# Fitting a helical minibinder to a DUF2383 protein

The surface this binder covers is built from two helical stretches and a short loop of a DUF2383 domain-containing protein from Paracoccaceae. Proline, leucine, tyrosine and valine form a largely nonpolar patch. Arginines cluster at one end of it, and a strip rich in glutamine runs alongside.

Target sequence: MPLRRALVALLIEFETSLEEMENMQARSPTPLLYSVLVRRRRAAMTLRSRLSRKDRPRRRSQFSGPSGVQHLLAREAELLRLFDVALAESRVEPELAPLLRSLRAEVEQARITLRQISA

The starting minibinder, 93 residues long: MSPIEQLERYLEQLRNLKAPQLARLVVRLLAAFREESGLSPEELAAALKRFLRRRGMSREDYRALRRFVRQEPELARDLFRAVDEVYRESRAA

Predicted starting complex, target first:
């Protein structure tokens, strides 16, 4: 199932990004990352609620590359790519596309904010 | 530390941002505190007014704040009123 596989990959990356944001905010609390984090928590709950429990395998999340905000920005770019793959596959379930577009828009807004932290 | 004190501390960290960034991030921060701490729209509006009075608010800040407040419909009435109130005060001197 290409759509199901795309959504599972998206959820894994989404929750990995959330965990990394949580860890960064805990070490160095900032208003900018806090505002991203709160929205990301809600978005993750929304995406998870649209997937059945059987579609949510939790595998170990692998980390490599730089740390800090640049790493978060790299994950946001990967999330946008995964959203685009899921949207391309969503024609089989057209009611899912508005949700995916909305969540993708939240990731774009997070990227804008994270770039301000890195500037 | 109380949620309102934490909000005030975070707002102070944003004070030097330019108008479009300031407005966007302040409104998103207020929405985040509404969601996570349960502060009322009235409490959020009061914190916003105190911040804007301390920082000052240009015409560019005012226009940007009104634009971004529309994106938070649950808070919009209280935040519009707060922003308009402070702006009127700054012009009435």
């Amino acid at each position: 199932m290409p759509l199901r596989r795309a959504l599972v990959a998206l959820l894994i990356e989404f929750e990995t990004s959330l965990e990394e944001m949580e860890n960064m905010q805990a070490r160095s609390p900032t208003p900018l990352l806090y505002s991203v984090l709160v929205r990301r928590r809600r978005a993750a709950m929304t995406l998870r609620s649209r997937l059945s429990r059987k579609d949510r395998p939790r595998r170990r999340s692998q980390f490599s590359g730089p740390s800090g905000v640049q790493h978060l920005l790299a994950r946001e770019a990967e999330l946008l790519r995964l959203f685009d793959v899921a949207l391309a596959e969503s024609r089989v379930e057209p009611e899912l596309a508005p949700l995916l577009r909305s969540l993708r828009a939240e990731v774009e807004q997070a990227r804008i904010t994270l770039r301000q932290i890195s500037a | 530390m109380s949620p309102i004190e934490q909000l005030e501390r975070y707002l102070e960290q944003l004070r030097n941002l330019k108008a479009p960034q300031l407005a966007r991030l302040v409104v998103r921060l207020l929405a985040a505190f509404r969601e996570e701490s349960g502060l009322s729209p009235e409490e959020l509006a009061a914190a916003l007014k105190r911040f804007l009075r301390r920082r000052g608010m240009s015409r560019e800040d005012y226009r940007a704040l009104r634009r971004f407040v529309r994106q938070e419909p649950e808070l919009a009435r209280d935040l519009f009123r707060a922003v308009d109130e402070v702006y009127r005060e700054s012009r009435a001197a």

The binder meets this surface mainly with its first two helices. A script chooses the mutations, and each variant is compared with the parent, meaning the best design so far. All structures and binding effects here are computed rather than measured, so they may be mistaken.

## Helix 2 and the polar rim

Per the model, binding after A31->P + F33->L + E35->Q moves sharply downward from the starting design. In the parent, binder F33 rests against target Y34, binder E35 touches target V38 and forms a salt bridge with R42, and binder A31 grazes target R39. The variant has no reliable docked structure. Proline inside helix 2 is a natural suspect because it interrupts backbone hydrogen bonding, but the three mutations cannot be separated here.

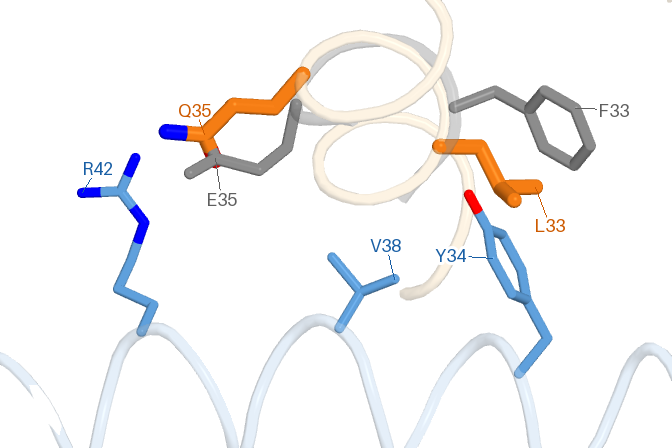
E35->Q and F33->L laid onto the parent's pose near target Y34, V38 and R42, with old side chains gray, new ones orange and target residues blue. Only one of the repeated predictions is pictured each time, with dashes for its possible hydrogen bonds; a bond that most other predictions lack is treated as absent in the text.

Once E72->Q is introduced, the design is predicted to become a weaker binder. The loop glutamate forms a salt bridge with target R39, whereas glutamine, similar in size but neutral, finds no lasting partner. Binder R28 also stops leaning on that arginine. The acid may help two positive side chains tolerate being neighbors.

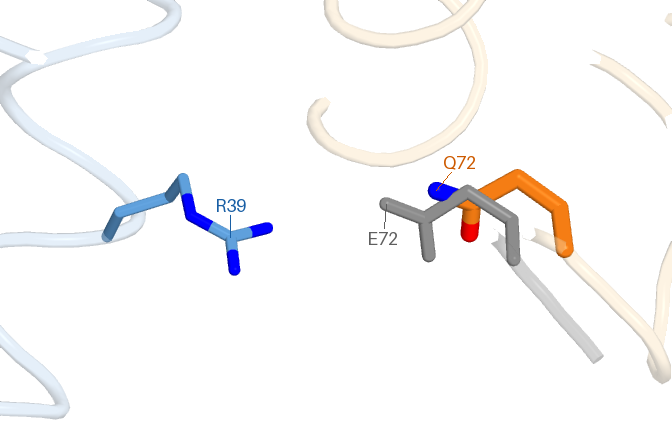
E72->Q beside target R39.

Here's my read of the prediction for R24->N: probably a loss in affinity. From helix 2, the arginine hydrogen bonds to target T113 and to both the backbone and side chain of Q109, while lying against I112. Asparagine only brushes Q109. It is polar too, but apparently too short to serve the same network.

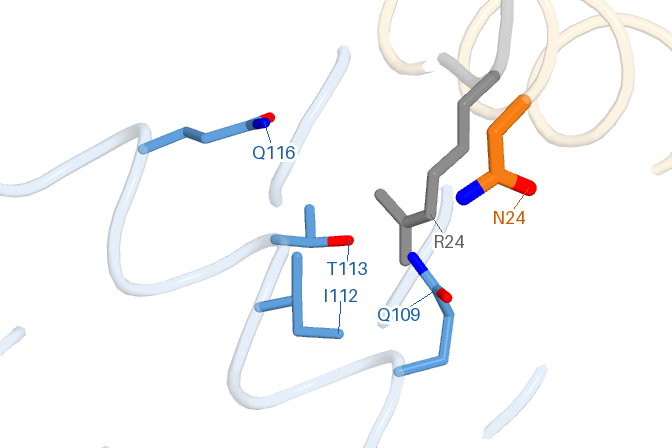
R24->N with target Q109, I112, T113 and Q116.

Consider E36->D, which tends to improve binding in the model. The shorter acid on helix 2 keeps the salt bridge to target R41 and the packing against Y34 and V38, and adds a hydrogen bond to Y34. Elsewhere, binder L29 gains contact with that tyrosine, while binder Q21 leaves target Q116. Removing one methylene seems to place the charge where it can serve both partners. This variant becomes the parent.

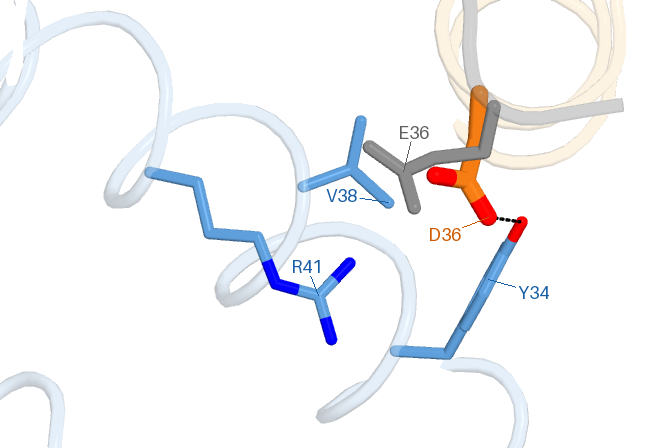
E36->D with target Y34, V38 and R41.

## Around target P31 and Y34

Relative to the parent, Y10->F + F33->W seems to strongly disfavor the modelled complex. Binder Y10, on helix 1, hydrogen bonds to target Q25 and covers T30, P31 and Y34, the last of which also meets binder F33. The model cannot place the variant with confidence. Phenylalanine lacks the hydroxyl and tryptophan needs more room, so either could be responsible.

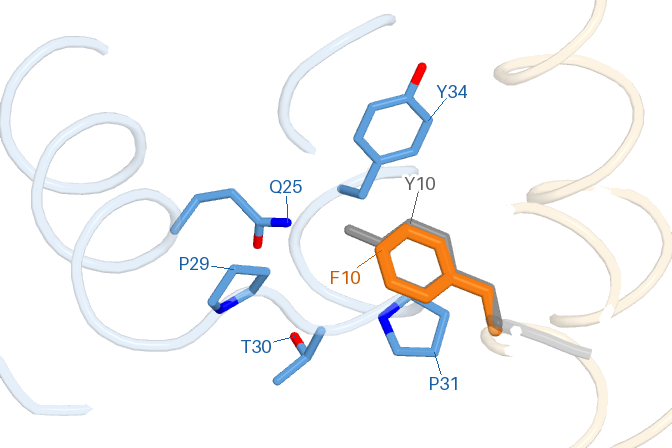
Y10->F with target Q25, P29, T30, P31 and Y34.

Next is R24->S + A32->M. Predicted affinity for the target: much worse. No dependable binding mode emerges. Serine is unlikely to reach the arginine's partners, target Q109, T113 and, in this parent, Q116. Methionine may also crowd the spot where binder A32 sits against target Y34, S35 and V38, though its share of the damage is unknown.

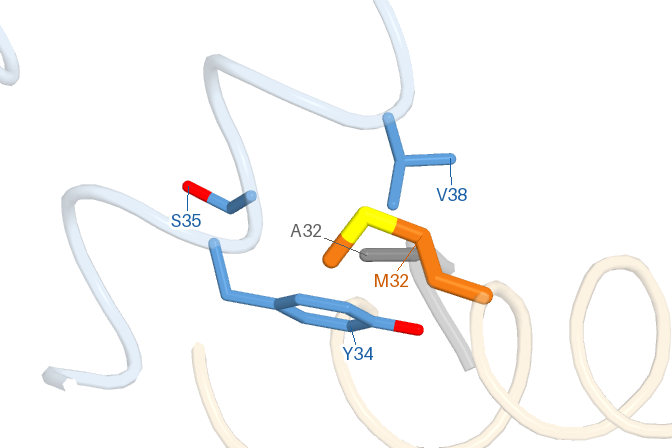
A32->M with target Y34, S35 and V38.

After R28->K + L29->Y + D36->R, computed binding falls far below the parent's, leaving no trustworthy structure to inspect. Lysine keeps the binder's positive charge near target R39, and tyrosine enlarges a side chain nestled against target P31 and Y34. Arginine reverses the charge that pairs with target R41. Repulsion and poor fit are both plausible causes.

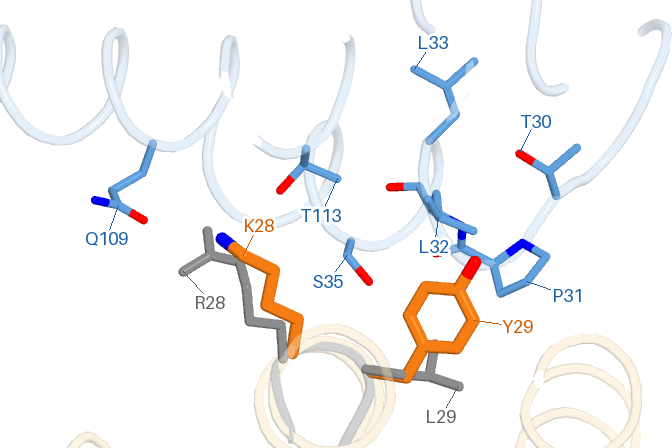
L29->Y and R28->K laid onto the parent's pose, with target T30, P31, L32, L33, S35, Q109 and T113.

## The edge of the interface and the helices beyond

With L17->F + R28->Q + Y62->R in place, the design is expected to become a tighter binder. Loop residue L17 has no stable contact, but phenylalanine reaches target L32 and Q116. Binder R28 lies against target Q109 and near the like charge of R39, while glutamine removes that charge and hydrogen bonds to target T113. Binder position 62, on helix 4, stays off the interface. Added packing and reduced repulsion could both help, even though binder R24 loses its bond to the backbone of target Q109. All three mutations carry forward.

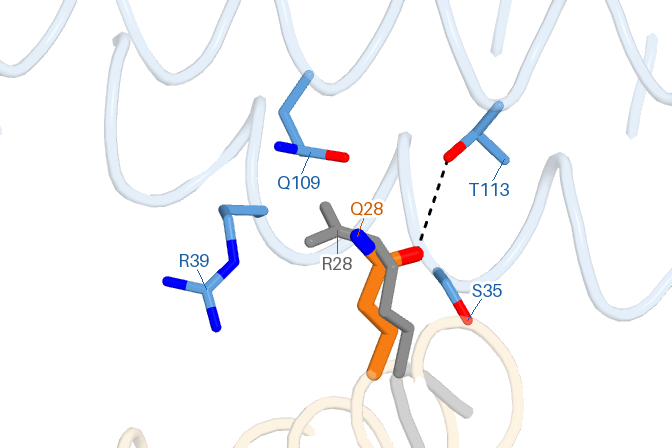
R28->Q with target S35, R39, Q109 and T113.

My read on S90->R, going by the model, is a probable loss in affinity. Neither side chain at this helix 5 position holds on to the target, so the contacts do not explain the result.

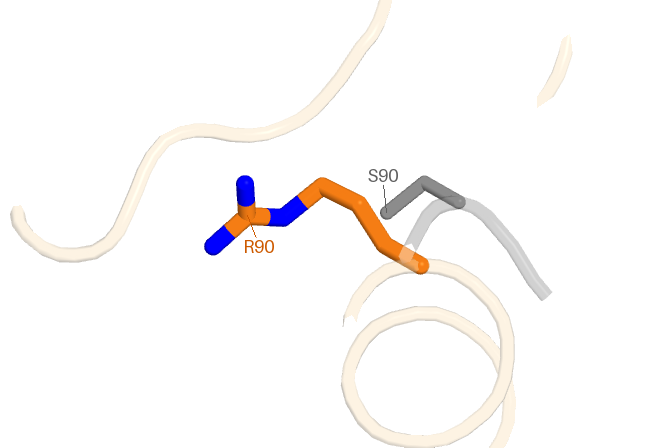
S90->R, with no target residue close enough to draw.

Take K49->R, which tends to leave predicted binding alone. The swap preserves a positive charge on helix 3, and neither residue engages the target. The parent keeps its lysine.

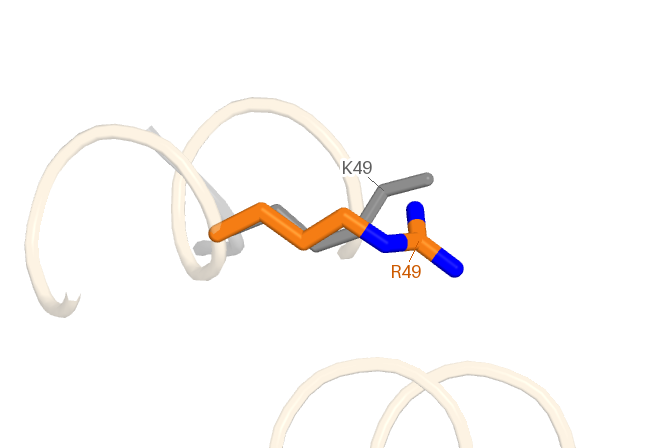
K49->R, with no target residue close enough to draw.

## The middle of helix 2

Compared with the parent, L25->G seems to leave complex formation unaffected in the model. Leucine presses against target L32, which glycine hardly reaches, and binder R24 loses its hydrogen bond to target T113. In exchange, binder L14 meets target L32, binder Q21 meets target Q116, and the backbone of binder L29 hydrogen bonds to target S35. These adjustments may offset the missing side chain. The mutation is not kept.

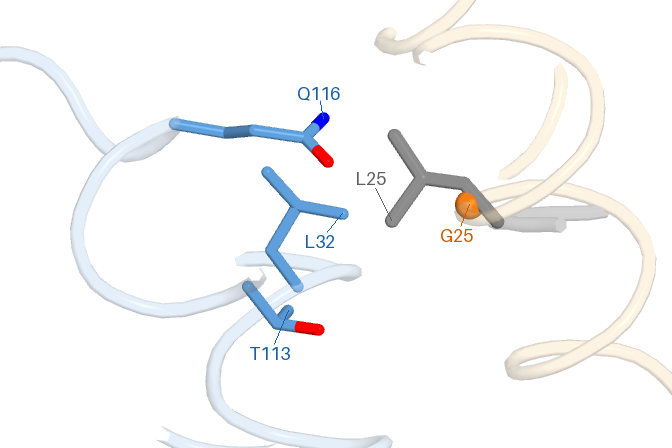
L25->G with target L32, T113 and Q116.

Now for L25->N + L29->F. Computed affinity: maintained. Asparagine preserves the contact with target L32 and adds a hydrogen bond to Q116, while phenylalanine covers target P31 and Y34 as leucine does. Binder Y10 and L14 also pick up target P29 and L32, respectively. The extra contacts bring no clear advantage, and the parent stays.

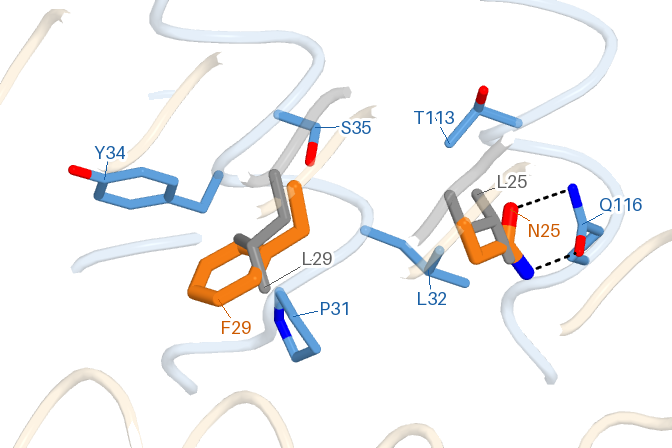
L25->N + L29->F with target P31, L32, Y34, S35, T113 and Q116.

According to the model, L29->Y moves binding steeply downward. The parent's leucine sits on target P31 and Y34, but with tyrosine no convincing complex forms. Since phenylalanine is tolerated here, at least alongside binder N25, the ring alone is an unlikely culprit. The hydroxyl may add too much length or be buried without a partner. This mutation could also account for the earlier drop in the triple variant containing it.

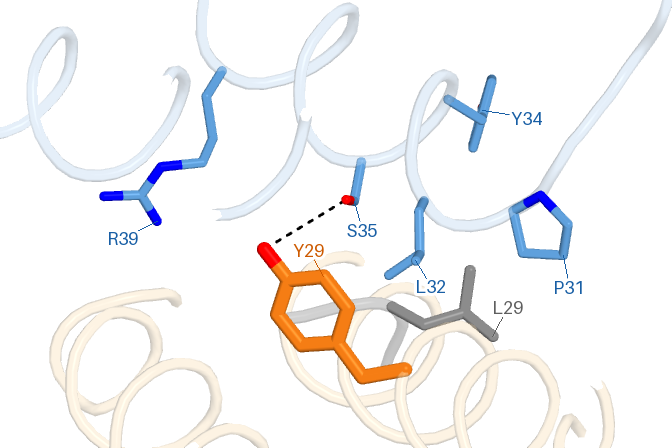
L29->Y with target P31, L32, Y34, S35 and R39.

Once A31->G is introduced, the binder is predicted to be neither tighter nor weaker. Alanine only skims target R39, so glycine seems to give up little by losing that contact. The parent retains alanine.

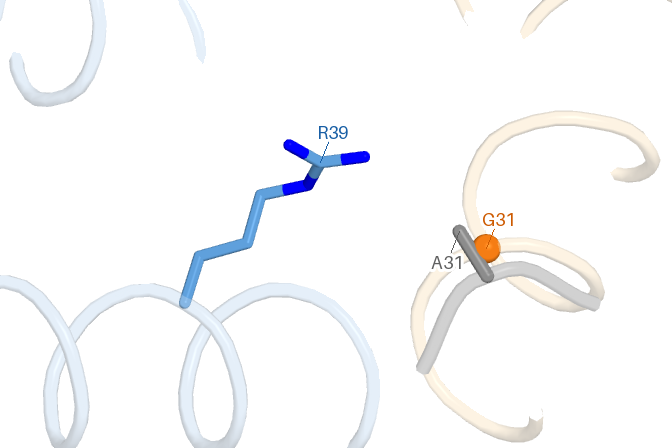
A31->G near target R39.

Here's how I read the model on L25->N + Q28->L: probably a gain in affinity. Asparagine again keeps target L32 close and hydrogen bonds to Q116. Leucine gives up glutamine's bond to target T113 and makes only glancing contact with S35 and T113. Meanwhile, binder L14 gains target L32, and binder R24 recovers its bond to the backbone of target Q109. The benefit may lie partly in how these neighbors settle, but neither mutation is tested alone. The pair enters the parent.

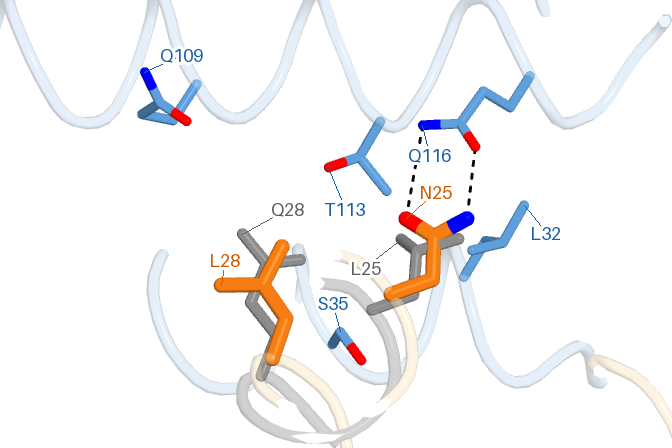
L25->N + Q28->L with target L32, S35, Q109, T113 and Q116.

## Along the target helix from L32 to R42

Consider F17->Y, which leaves modelled binding about where it is. The loop phenylalanine lies against target L32 and Q116, while tyrosine touches both only lightly. The looser contact has no evident cost, and phenylalanine stays.

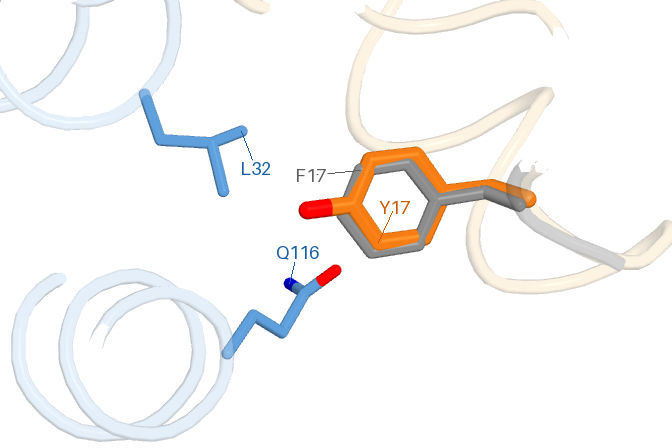
F17->Y with target L32 and Q116.

Relative to the parent, E35->Q appears to make no real difference to predicted complex formation. The salt bridge to target R42 disappears, but glutamine still rests on V38 and R42 and adds a hydrogen bond to the V38 backbone. One polar interaction may replace the other, which also suggests that this mutation is not the main problem in the first variant. The parent keeps glutamate.

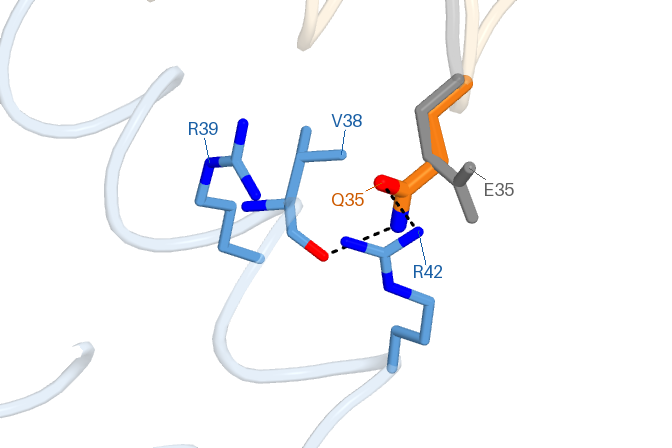
E35->Q with target V38, R39 and R42.

On to F17->L + N25->K. Expected affinity: greatly worsened. Both parent residues contact target L32 and Q116, and the variant cannot be docked reliably. Earlier parents dock with leucine at binder position 17, so suspicion leans toward the lysine, whose long, charged side chain may fit poorly beside target L32. A joint effect remains possible.

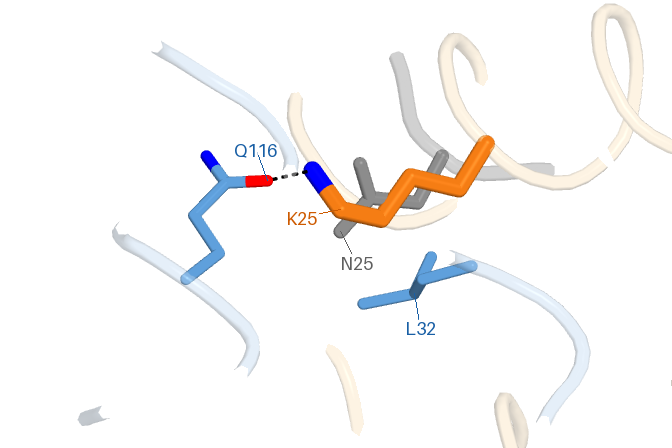
N25->K with target L32 and Q116.

Per the model, Y10->I + A32->F + E35->Y sends binding far downward, with no well-defined complex. Isoleucine cannot reproduce the tyrosine's hydrogen bond to target Q25. Phenylalanine puts a ring where alanine fits against target Y34, S35 and V38, and the new tyrosine removes the charge facing target R42. Any of these could contribute.

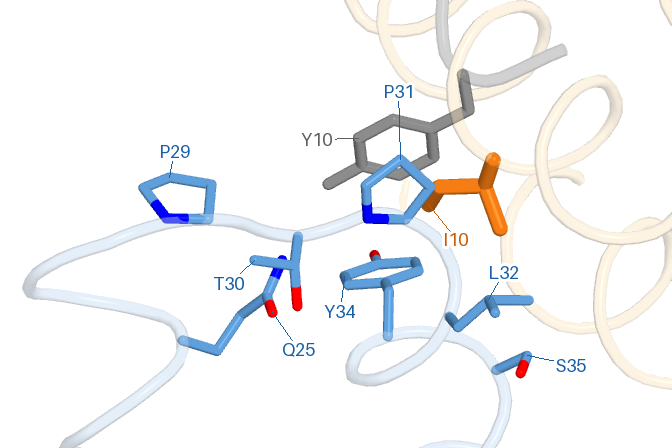
Y10->I with target Q25, P29, T30, P31, L32, Y34 and S35.

## The whole interface

The best design carries L17->F + L25->N + R28->L + E36->D + Y62->R. It is predicted to bind far better than the start, and its interface is modelled with confidence.

Final sequence: MSPIEQLERYLEQLRNFKAPQLARNVVLLLAAFREDSGLSPEELAAALKRFLRRRGMSREDRRALRRFVRQEPELARDLFRAVDEVYRESRAA

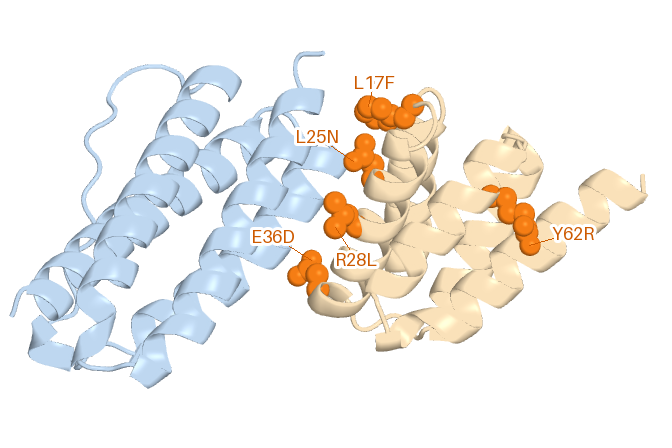
The final complex, with the target pale blue, the binder pale orange and side chains that differ from the start as orange spheres.

The predictions favor a binder that covers target P31, L32 and Y34 with closely fitted, mostly nonpolar side chains. Binder Y10, L14, L29, A32 and F33 do this job, joined by an aromatic ring at 17. Position 29 takes leucine and appears to accept phenylalanine, but tyrosine there is strongly disfavored. Keeping Y10, a small residue at 32 and F33 looks prudent, although that evidence comes only from combined mutations.

Around this core, the model prefers polar side chains of suitable length: a long arginine at binder 24 for target Q109 and T113, and a short aspartate at binder 36 for target Y34 and R41. Binder 35 can be glutamate or glutamine. Asparagine at binder 25, reaching target Q116, does well together with an uncharged leucine at 28. An acid at binder 72 helps in the starting design, though it is not part of the final interface.

The predictions argue against shortening binder R24 and, less directly, against proline in helix 2, bulk at binder 32 or 33, and positive charge at binder 25, 28 or 36.